# Designing a nanobody against an ArsR family regulator

The target is a DNA-binding ArsR family transcriptional regulator from Actinomycetes.

Target sequence: MRYRHPDRDQIRIDGVLSALGHPVRLAAVRVLDQGGRRNCGSVLEALGVAAKSTMTHHWRVLRESGVIRQEPSGRENLLTLRRDDLDARYPGLLDAALAGARTDGAEPSDAPSTSGGDARSTTGDRPRPQAGPGSTR

Starting nanobody, numbered sequentially: QLQLVETGGGLVKPGGSLRLSCVVSGFSSNNYAMAWVRQAPGKELEWVSSILARYGETYYEDSVKGRFTISTDNAKNTLYLQMSSLKPEDTAVYYCARYDFSALKYKYWGQGTQVTVSS

The predicted pose of the binder on its target:
């Protein structure tokens, strides 16, 4: 089934800001900005916070606002960030949003606190006493 | 000092119910994505449920949807997992965890609480 996407000239600023105004959607956009074209499953695995069925809503919000393109490719859906369209319509907006997302995700003084916290503070390993964020593989 | 402490595990018969609690200190659970993740003996970690309390959103793995309910009590800074219609395959250590949107992974974990579903 083909998905509907607004043409560049149909993209609206309020739709884009609304779509980016959620931490799960911002995180998904960050993944797409770094990884280029990715299938839905790959993005979902990178996020680790939501079920596939729940992400359908987030994909629709991002798609209908013009932030992403979702296209069938065989048995997969491929997602890409519509960076060229967004940059043409709103120069600097996407980069500012992504910079903000990186800032907000950090603990206060993120660099030193991630290594020195009482809880697990580093990359995820299997859970253990006061350690082991869930790096599954 | 960040701390996550799970309680409420135990032995229950199939079809039974349990409520897990995770008392959070050192941060407000309402400001972060919080989750329950479980590990059955000899198996990999499996995400169970997440809550983004600030946004009023809950997420469930398909096999627990309709049987488990994640919630928070902001006044007590406590995360809950209400489990009903429990099955032997729900047997696992259940961990409370905080998701880090900067690192895109679970960064802080509790010690876990054992849930055993057996006749």
């Amino acid at each position: 089934m083909r998905y509907r996407h607004p043409d560049r000239d149909q993209i609206r600023i309020d739709g884009v800001l609304s779509a980016l105004g959620h931490p799960v959607r911002l995180a998904a956009v960050r993944v797409l900005d770094q990884g280029g074209r990715r299938n839905c499953g790959s993005v979902l695995e990178a996020l680790g916070v939501a079920a596939k069925s729940t992400m359908t809503h987030h994909w629709r919000v991002l798609r209908e606002s013009g932030v992403i393109r979702q296209e069938p490719s065989g048995r997969e859906n491929l997602l890409t960030l519509r960076r060229d369209d967004l940059d043409a319509r709103y120069p600097g907006l996407l980069d500012a949003a992504l910079a903000g997302a990186r800032t907000d995700g950090a603990e206060p003084s993120d660099a030193p606190s991630t290594s020195g916290g009482d809880a697990r503070s580093t990359t995820g390993d299997r859970p253990r006493p006061q350690a082991g964020p869930g790096s599954t593989r | 000092q960040l701390q996550l402490v799970e309680t409420g595990g135990g032995l229950v018969k199939p079809g039974g119910s349990l409520r897990l609690s995770c008392v959070v200190s050192g941060f407000s659970s309402n400001n972060y994505a919080m989750a329950w993740v479980r590990q059955a003996p000899g198996k990999e970690l499996e995400w169970v449920s997440s809550i983004l309390a600030r946004y009023g959103e809950t997420y469930y793995e398909d096999s627990v949807k309709g049987r488990f309910t994640i919630s928070t009590d902001n006044a007590k800074n406590t995360l809950y997992l209400q489990m009903s219609s429990l099955k032997p395959e729900d047997t696992a250590v259940y961990y409370c965890a905080r998701y880090d949107f900067s690192a895109l992974k679970y960064k802080y974990w509790g010690q876990g609480t054992q849930v055993t579903v057996s006749s």

All structures and binding changes described here are computed predictions, not laboratory observations.

## CDR2 and the base of CDR3

Weaker or stronger: the binder with L52→F and K107→L? Weaker, by prediction, so the starting design remains the running best. In CDR2, F52 rests against target V24, which leucine only grazes. In CDR3, however, L107 gives up lysine's salt bridge to target D110, and binder F101 loses contact with V24.

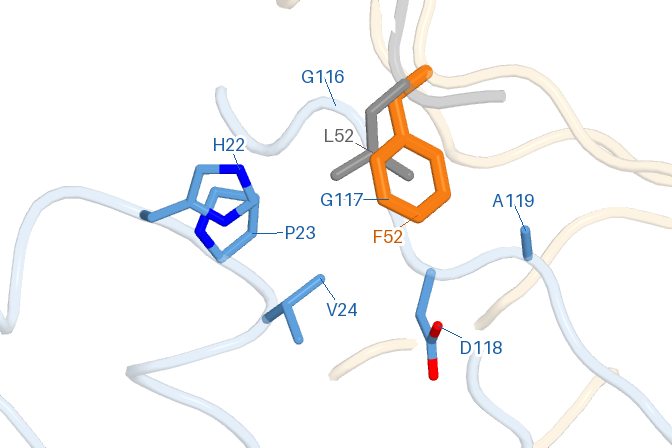
L52→F near target H22, P23 and V24, with the old side chain gray, the new orange and the target blue. Only one of the repeated predictions is pictured each time, with dashes for its possible hydrogen bonds; the text follows the consensus of the predictions, so the two can differ.

Do S28→T, L52→F, Y59→S and K107→L improve binding? Yes, predicted binding goes up, and this mutant becomes the running best. F52 now covers target H22, P23 and V24. S59 trades tyrosine's contacts with target A50 and H58 for contact with A51 and a hydrogen bond to T54. Only T28 and S59 distinguish this mutant from the previous one, and T28 makes no lasting contact, so the smaller residue at 59 is the likelier help.

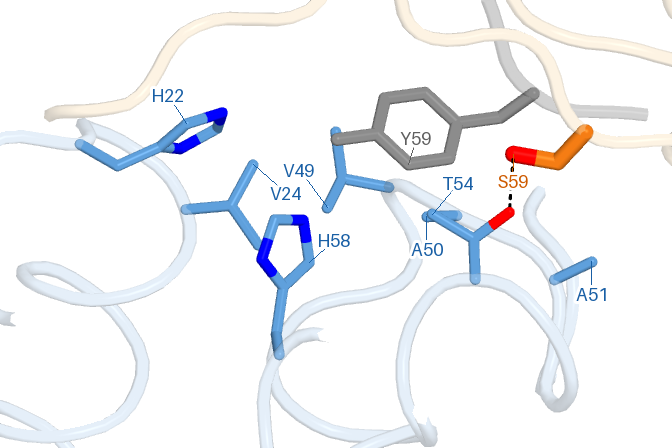
Y59→S beside target A50, A51, T54 and H58.

Tighter, looser or the same with S50→F, D100→R, K105→L and Y108→I? Far looser, the prediction says. The original residues touch the target lightly at most, and the mutant cannot be placed reliably, so contacts do not explain the loss. Added bulk at 50 or reversed charge at 100 might disturb the loops.

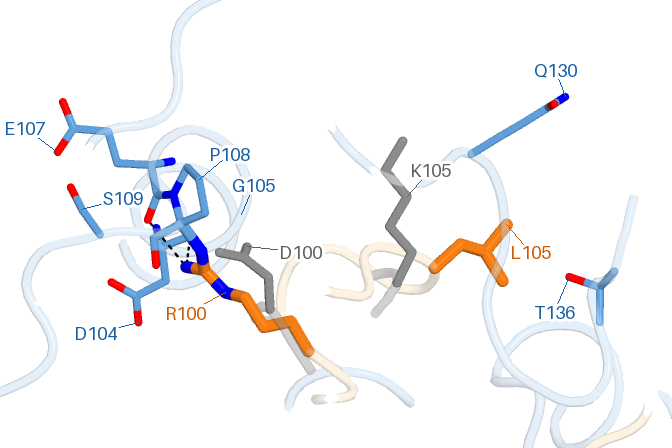
D100→R and K105→L near target D104, G105 and E107.

## The tyrosines of CDR3 and CDR2

Relative to the running best, is the mutant with Y99→L and Y106→M tighter or looser? It is modelled as far looser. Binder Y99 lies against target L47 and V49 and hydrogen-bonds to the L47 backbone, while binder Y106 bonds to the V49 backbone. Neither replacement has a hydroxyl for those bonds, and neither stays in contact.

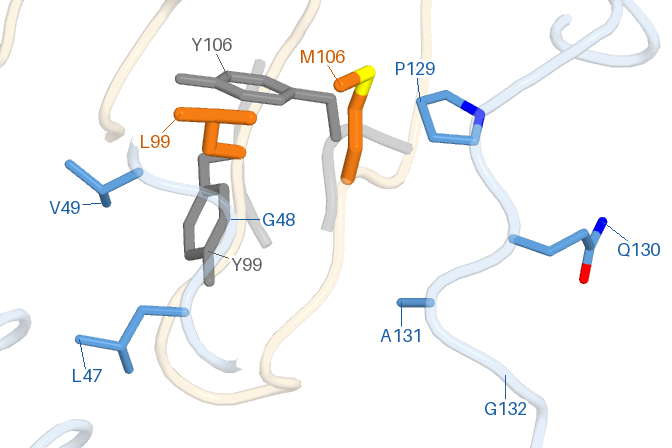
Y106→M and Y99→L beside target L47, G48 and V49.

Do Y55→L and Y106→F tend to improve or spoil binding? They are predicted to spoil it badly, leaving no dependable bound structure. Binder position 55 loses the ring that lies against target H22 and P23. F106 keeps a ring but lacks the hydroxyl to bond with the backbone of target V49. Either loss could matter.

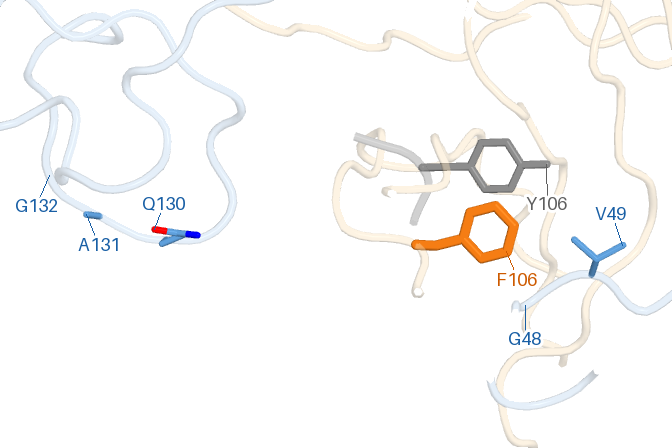
Y106→F near target G48 and V49.

Are Y99→R and Y108→F favourable for binding? No, they are computed to be strongly unfavourable. R99 still bonds to the backbone of target L47 and adds a hydrogen bond to G124 and a salt bridge to D125, but it loses the nonpolar contact with L47 and V49. F108 loses only a faint touch on target A119. New polar bonds seem a poor substitute for the ring at 99.

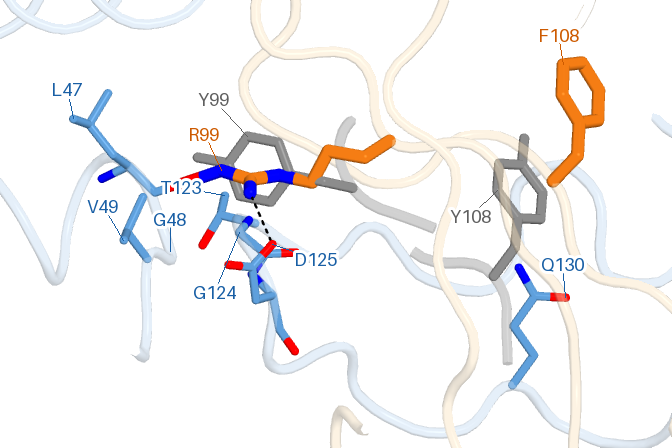
Y99→R and Y108→F with target L47, V49, G124 and D125.

## Position 59 and the surrounding loops

Weaker or stronger with S59→Y and Y99→R? Much weaker in the model, with no trustworthy placement. The pair removes both the serine that bonds to target T54 and the ring against target L47 and V49, so the blame cannot be divided.

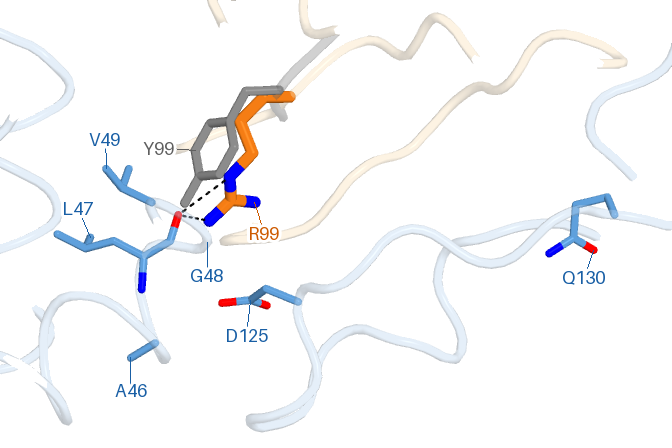
Y99→R near target L47, V49 and D125.

Do S59→Y and S102→A make the nanobody bind better? No, it is predicted to bind far worse. A102 keeps serine's backbone hydrogen bond to target R30 and its contact with G105. Y59 returns to target A50, T54 and H58, and the binder repositions. That points toward tyrosine's bulk at 59, without isolating it.

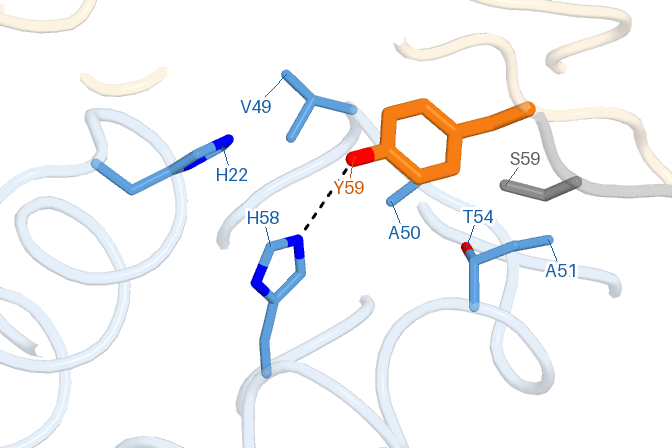
S59→Y beside target A50, T54 and H58.

What is the verdict on Y55→D and S59→N? Looser, by prediction. N59 preserves the hydrogen bond to target T54, but the short, charged D55 loses hold of target H22 and P23, and binder F52 also leaves P23. Gains elsewhere, including a bond from binder K65 to target S53, apparently fail to compensate.

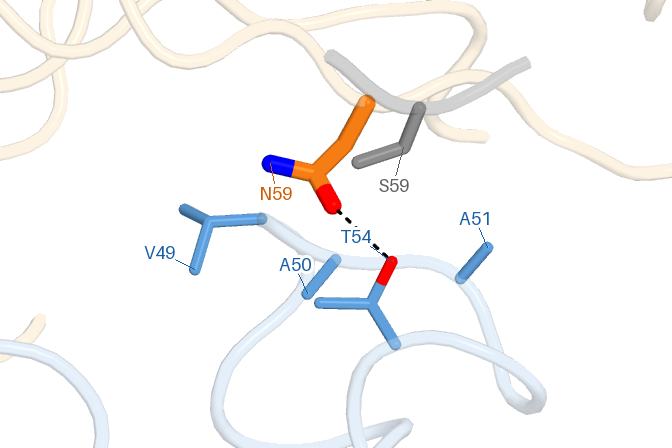
S59→N beside target A50, A51 and T54.

Is the mutant with S59→I and Y106→K tighter or looser than the running best? It is expected to be far looser, and its bound position is uncertain. Isoleucine's side chain cannot hydrogen-bond to target T54, and lysine puts a flexible, charged chain where tyrosine meets the backbone of target V49.

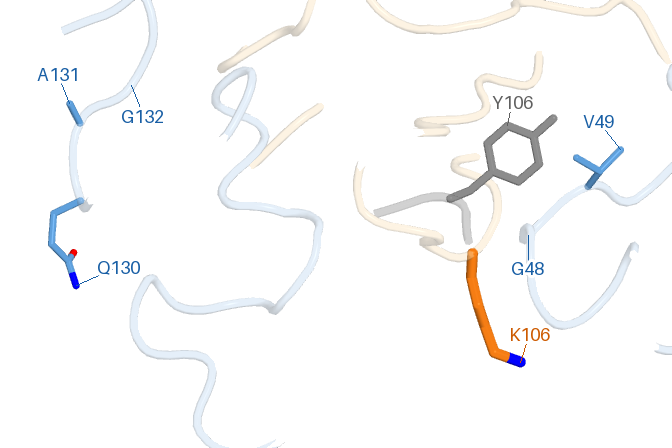
Y106→K near target G48 and V49.

Do Y55→I, E57→L, S59→R and Y106→L improve or spoil binding? They spoil predicted binding severely, and no convincing complex emerges. The binder loses its ring against target H22 and P23, along with the side chains that hydrogen-bond to target H22, T54 and V49. No single cause can be picked out.

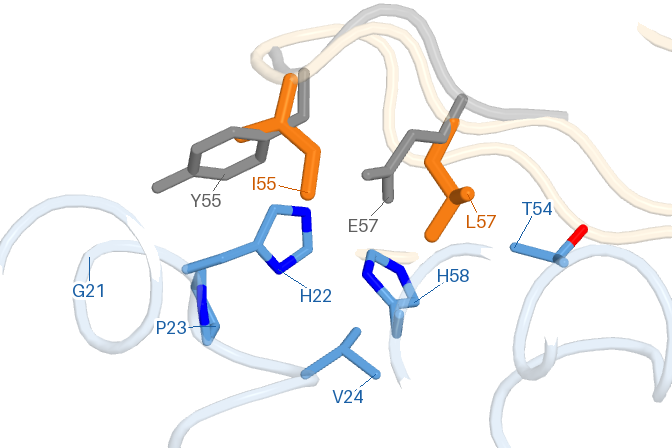
Y55→I and E57→L, overlaid on the earlier design's pose, near target H22, P23 and H58.

Would Y55→Q, T58→Y, S102→W and L104→E be favourable? No, the model finds them very unfavourable and cannot settle on a placement. Binder T58 and S102 use their backbones to bond to target T54 and R30, and large rings may crowd those close approaches. Q55 and E104 also put polar groups where rings or nonpolar chains rest against target H22, P23 and R30.

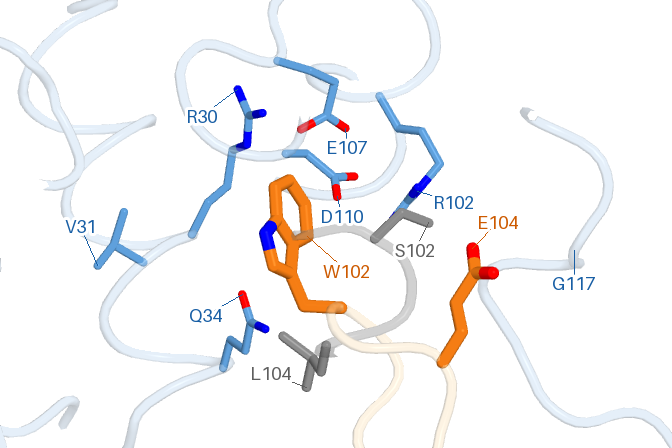
S102→W and L104→E near target R30, V31 and Q34.

## CDR1 and the middle of CDR3

Weaker or stronger with Y32→H and A103→R? Stronger, as predicted by the model, and both replacements join the running best. H32, in CDR1, makes no lasting contact, just like the tyrosine it replaces. R103 brushes target D110, and binder Y108 gains contact with target S109. Charge attraction may help, but such light contacts explain little.

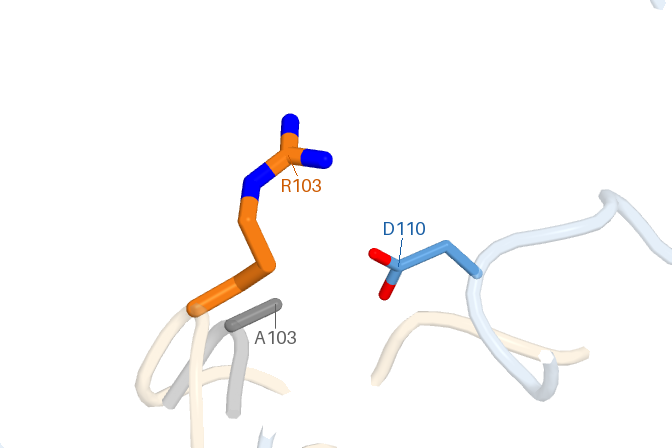
A103→R near target D110.

Do Y55→T and L104→I give better binding? No, modelled binding is worse. I104 keeps leucine's contacts with target R30 and L47 and adds A27 and V31. T55, though, only skims target H22, and binder F52 slips off H22 and P23. The lost aromatic cover probably outweighs the gain.

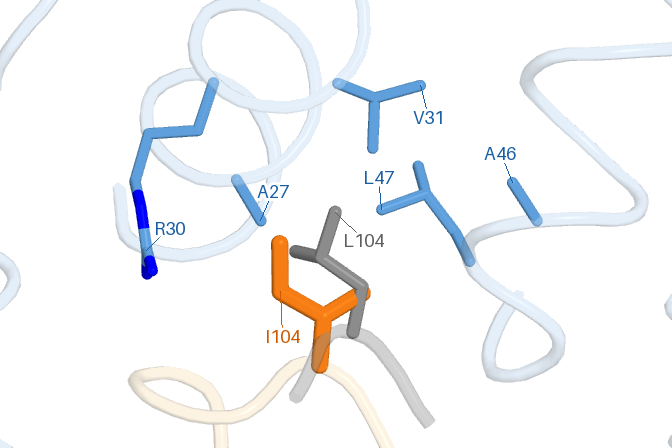
L104→I among target A27, R30, V31 and L47.

Tighter, looser or the same with R98→Q and L104→W? Looser, the calculation says. Neither residue at binder position 98 holds the target. W104 reaches target A27 and V31 but leaves L47, while binder Y99 no longer lies against target L47 and V49. The large indole may lever CDR3 out of place.

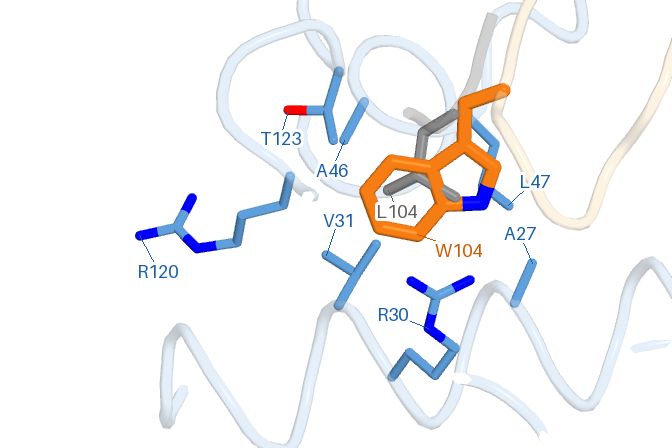
L104→W among target A27, R30, V31 and L47.

Against the running best, is the mutant with F52→Y and F101→Q tighter or looser? It is predicted to be far looser, without a reliable bound structure. Both phenylalanines cover target P23 and V24, and F101 also reaches target A27. Each replacement adds polarity, which likely suits this nonpolar patch poorly.

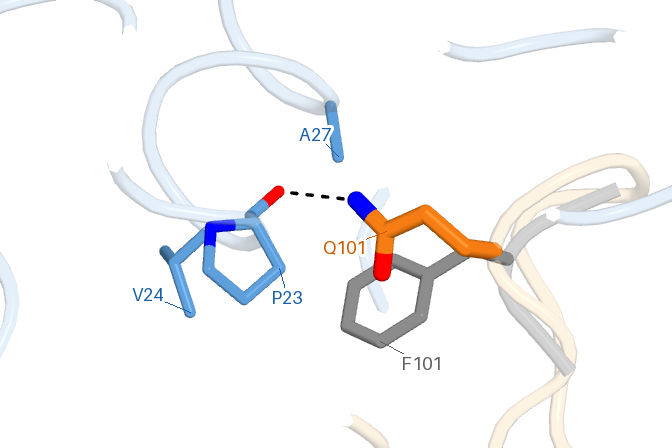
F101→Q beside target P23, V24 and A27.

Do S29→V and A33→L tend to improve or spoil binding? They improve predicted binding, and this mutant becomes the running best. In CDR1, V29 makes no lasting contact, and L33, like alanine, only grazes target V49. As the binder resettles, its W47 gains contact with target A50, while hydrogen bonds to target H58, A51 and V49 disappear. The contacts offer no clear explanation.

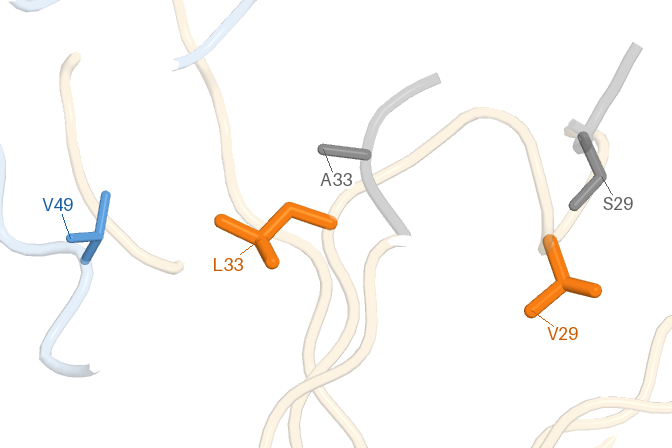
A33→L and S29→V with target V49.

Are S59→V, Y99→W, D100→E and Y106→L favourable? No, they are computed to be highly unfavourable, and the complex is poorly defined. Binder D100 and Y106 have little contact to lose here. Likelier culprits are W99, bulkier than tyrosine and lacking its hydroxyl for target L47, and the branched V59, replacing serine beside target A51.

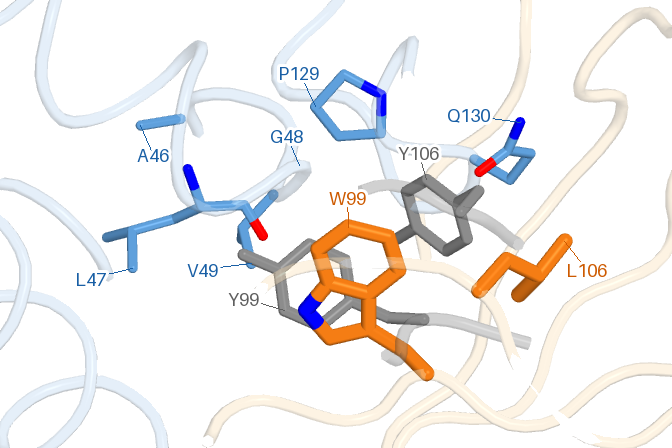
Y99→W and Y106→L near target L47, G48 and V49.

## The whole interface

The best design overall carries S28→T, S29→V, Y32→H, A33→L, L52→F, Y59→S, A103→R and K107→L. It is predicted to bind far better than the starting nanobody, with a confidently modelled interface.

Final sequence: QLQLVETGGGLVKPGGSLRLSCVVSGFTVNNHLMAWVRQAPGKELEWVSSIFARYGETSYEDSVKGRFTISTDNAKNTLYLQMSSLKPEDTAVYYCARYDFSRLKYLYWGQGTQVTVSS

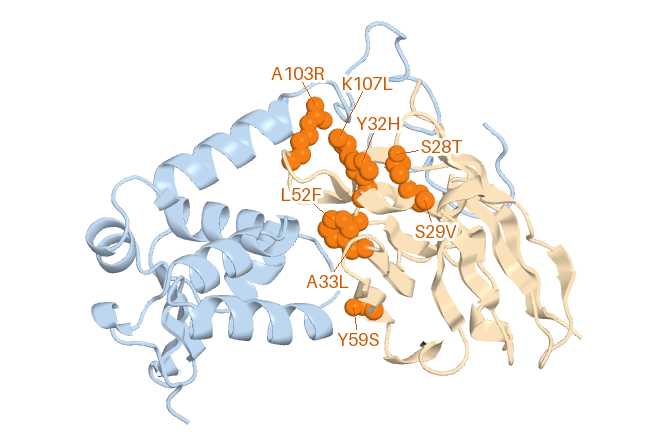
The final complex, with the target pale blue, the binder pale orange and side chains that differ from the start as orange spheres.

The predictions favour aromatic cover over target H22, P23 and V24, supplied by binder F52, Y55 and F101, with binder E57 hydrogen-bonding to H22. They favour tyrosine at binder position 99, which both lies against target L47 and V49 and bonds to the L47 backbone. Beside target A50 and A51, the preferred arrangement is a small serine at binder position 59 together with framework W47. Target R30 is held by the backbones of binder F101 and S102 and by the medium-sized, nonpolar L104.

The changes to avoid are removing the rings at binder positions 55, 99, 101 or 106, dropping the hydroxyl at 99 or 106, and adding bulk at 59, 102 or 104. Every mutant combines replacements, so these preferences are inferences, but in the predictions new contacts elsewhere repeatedly fail to repay lost aromatic packing.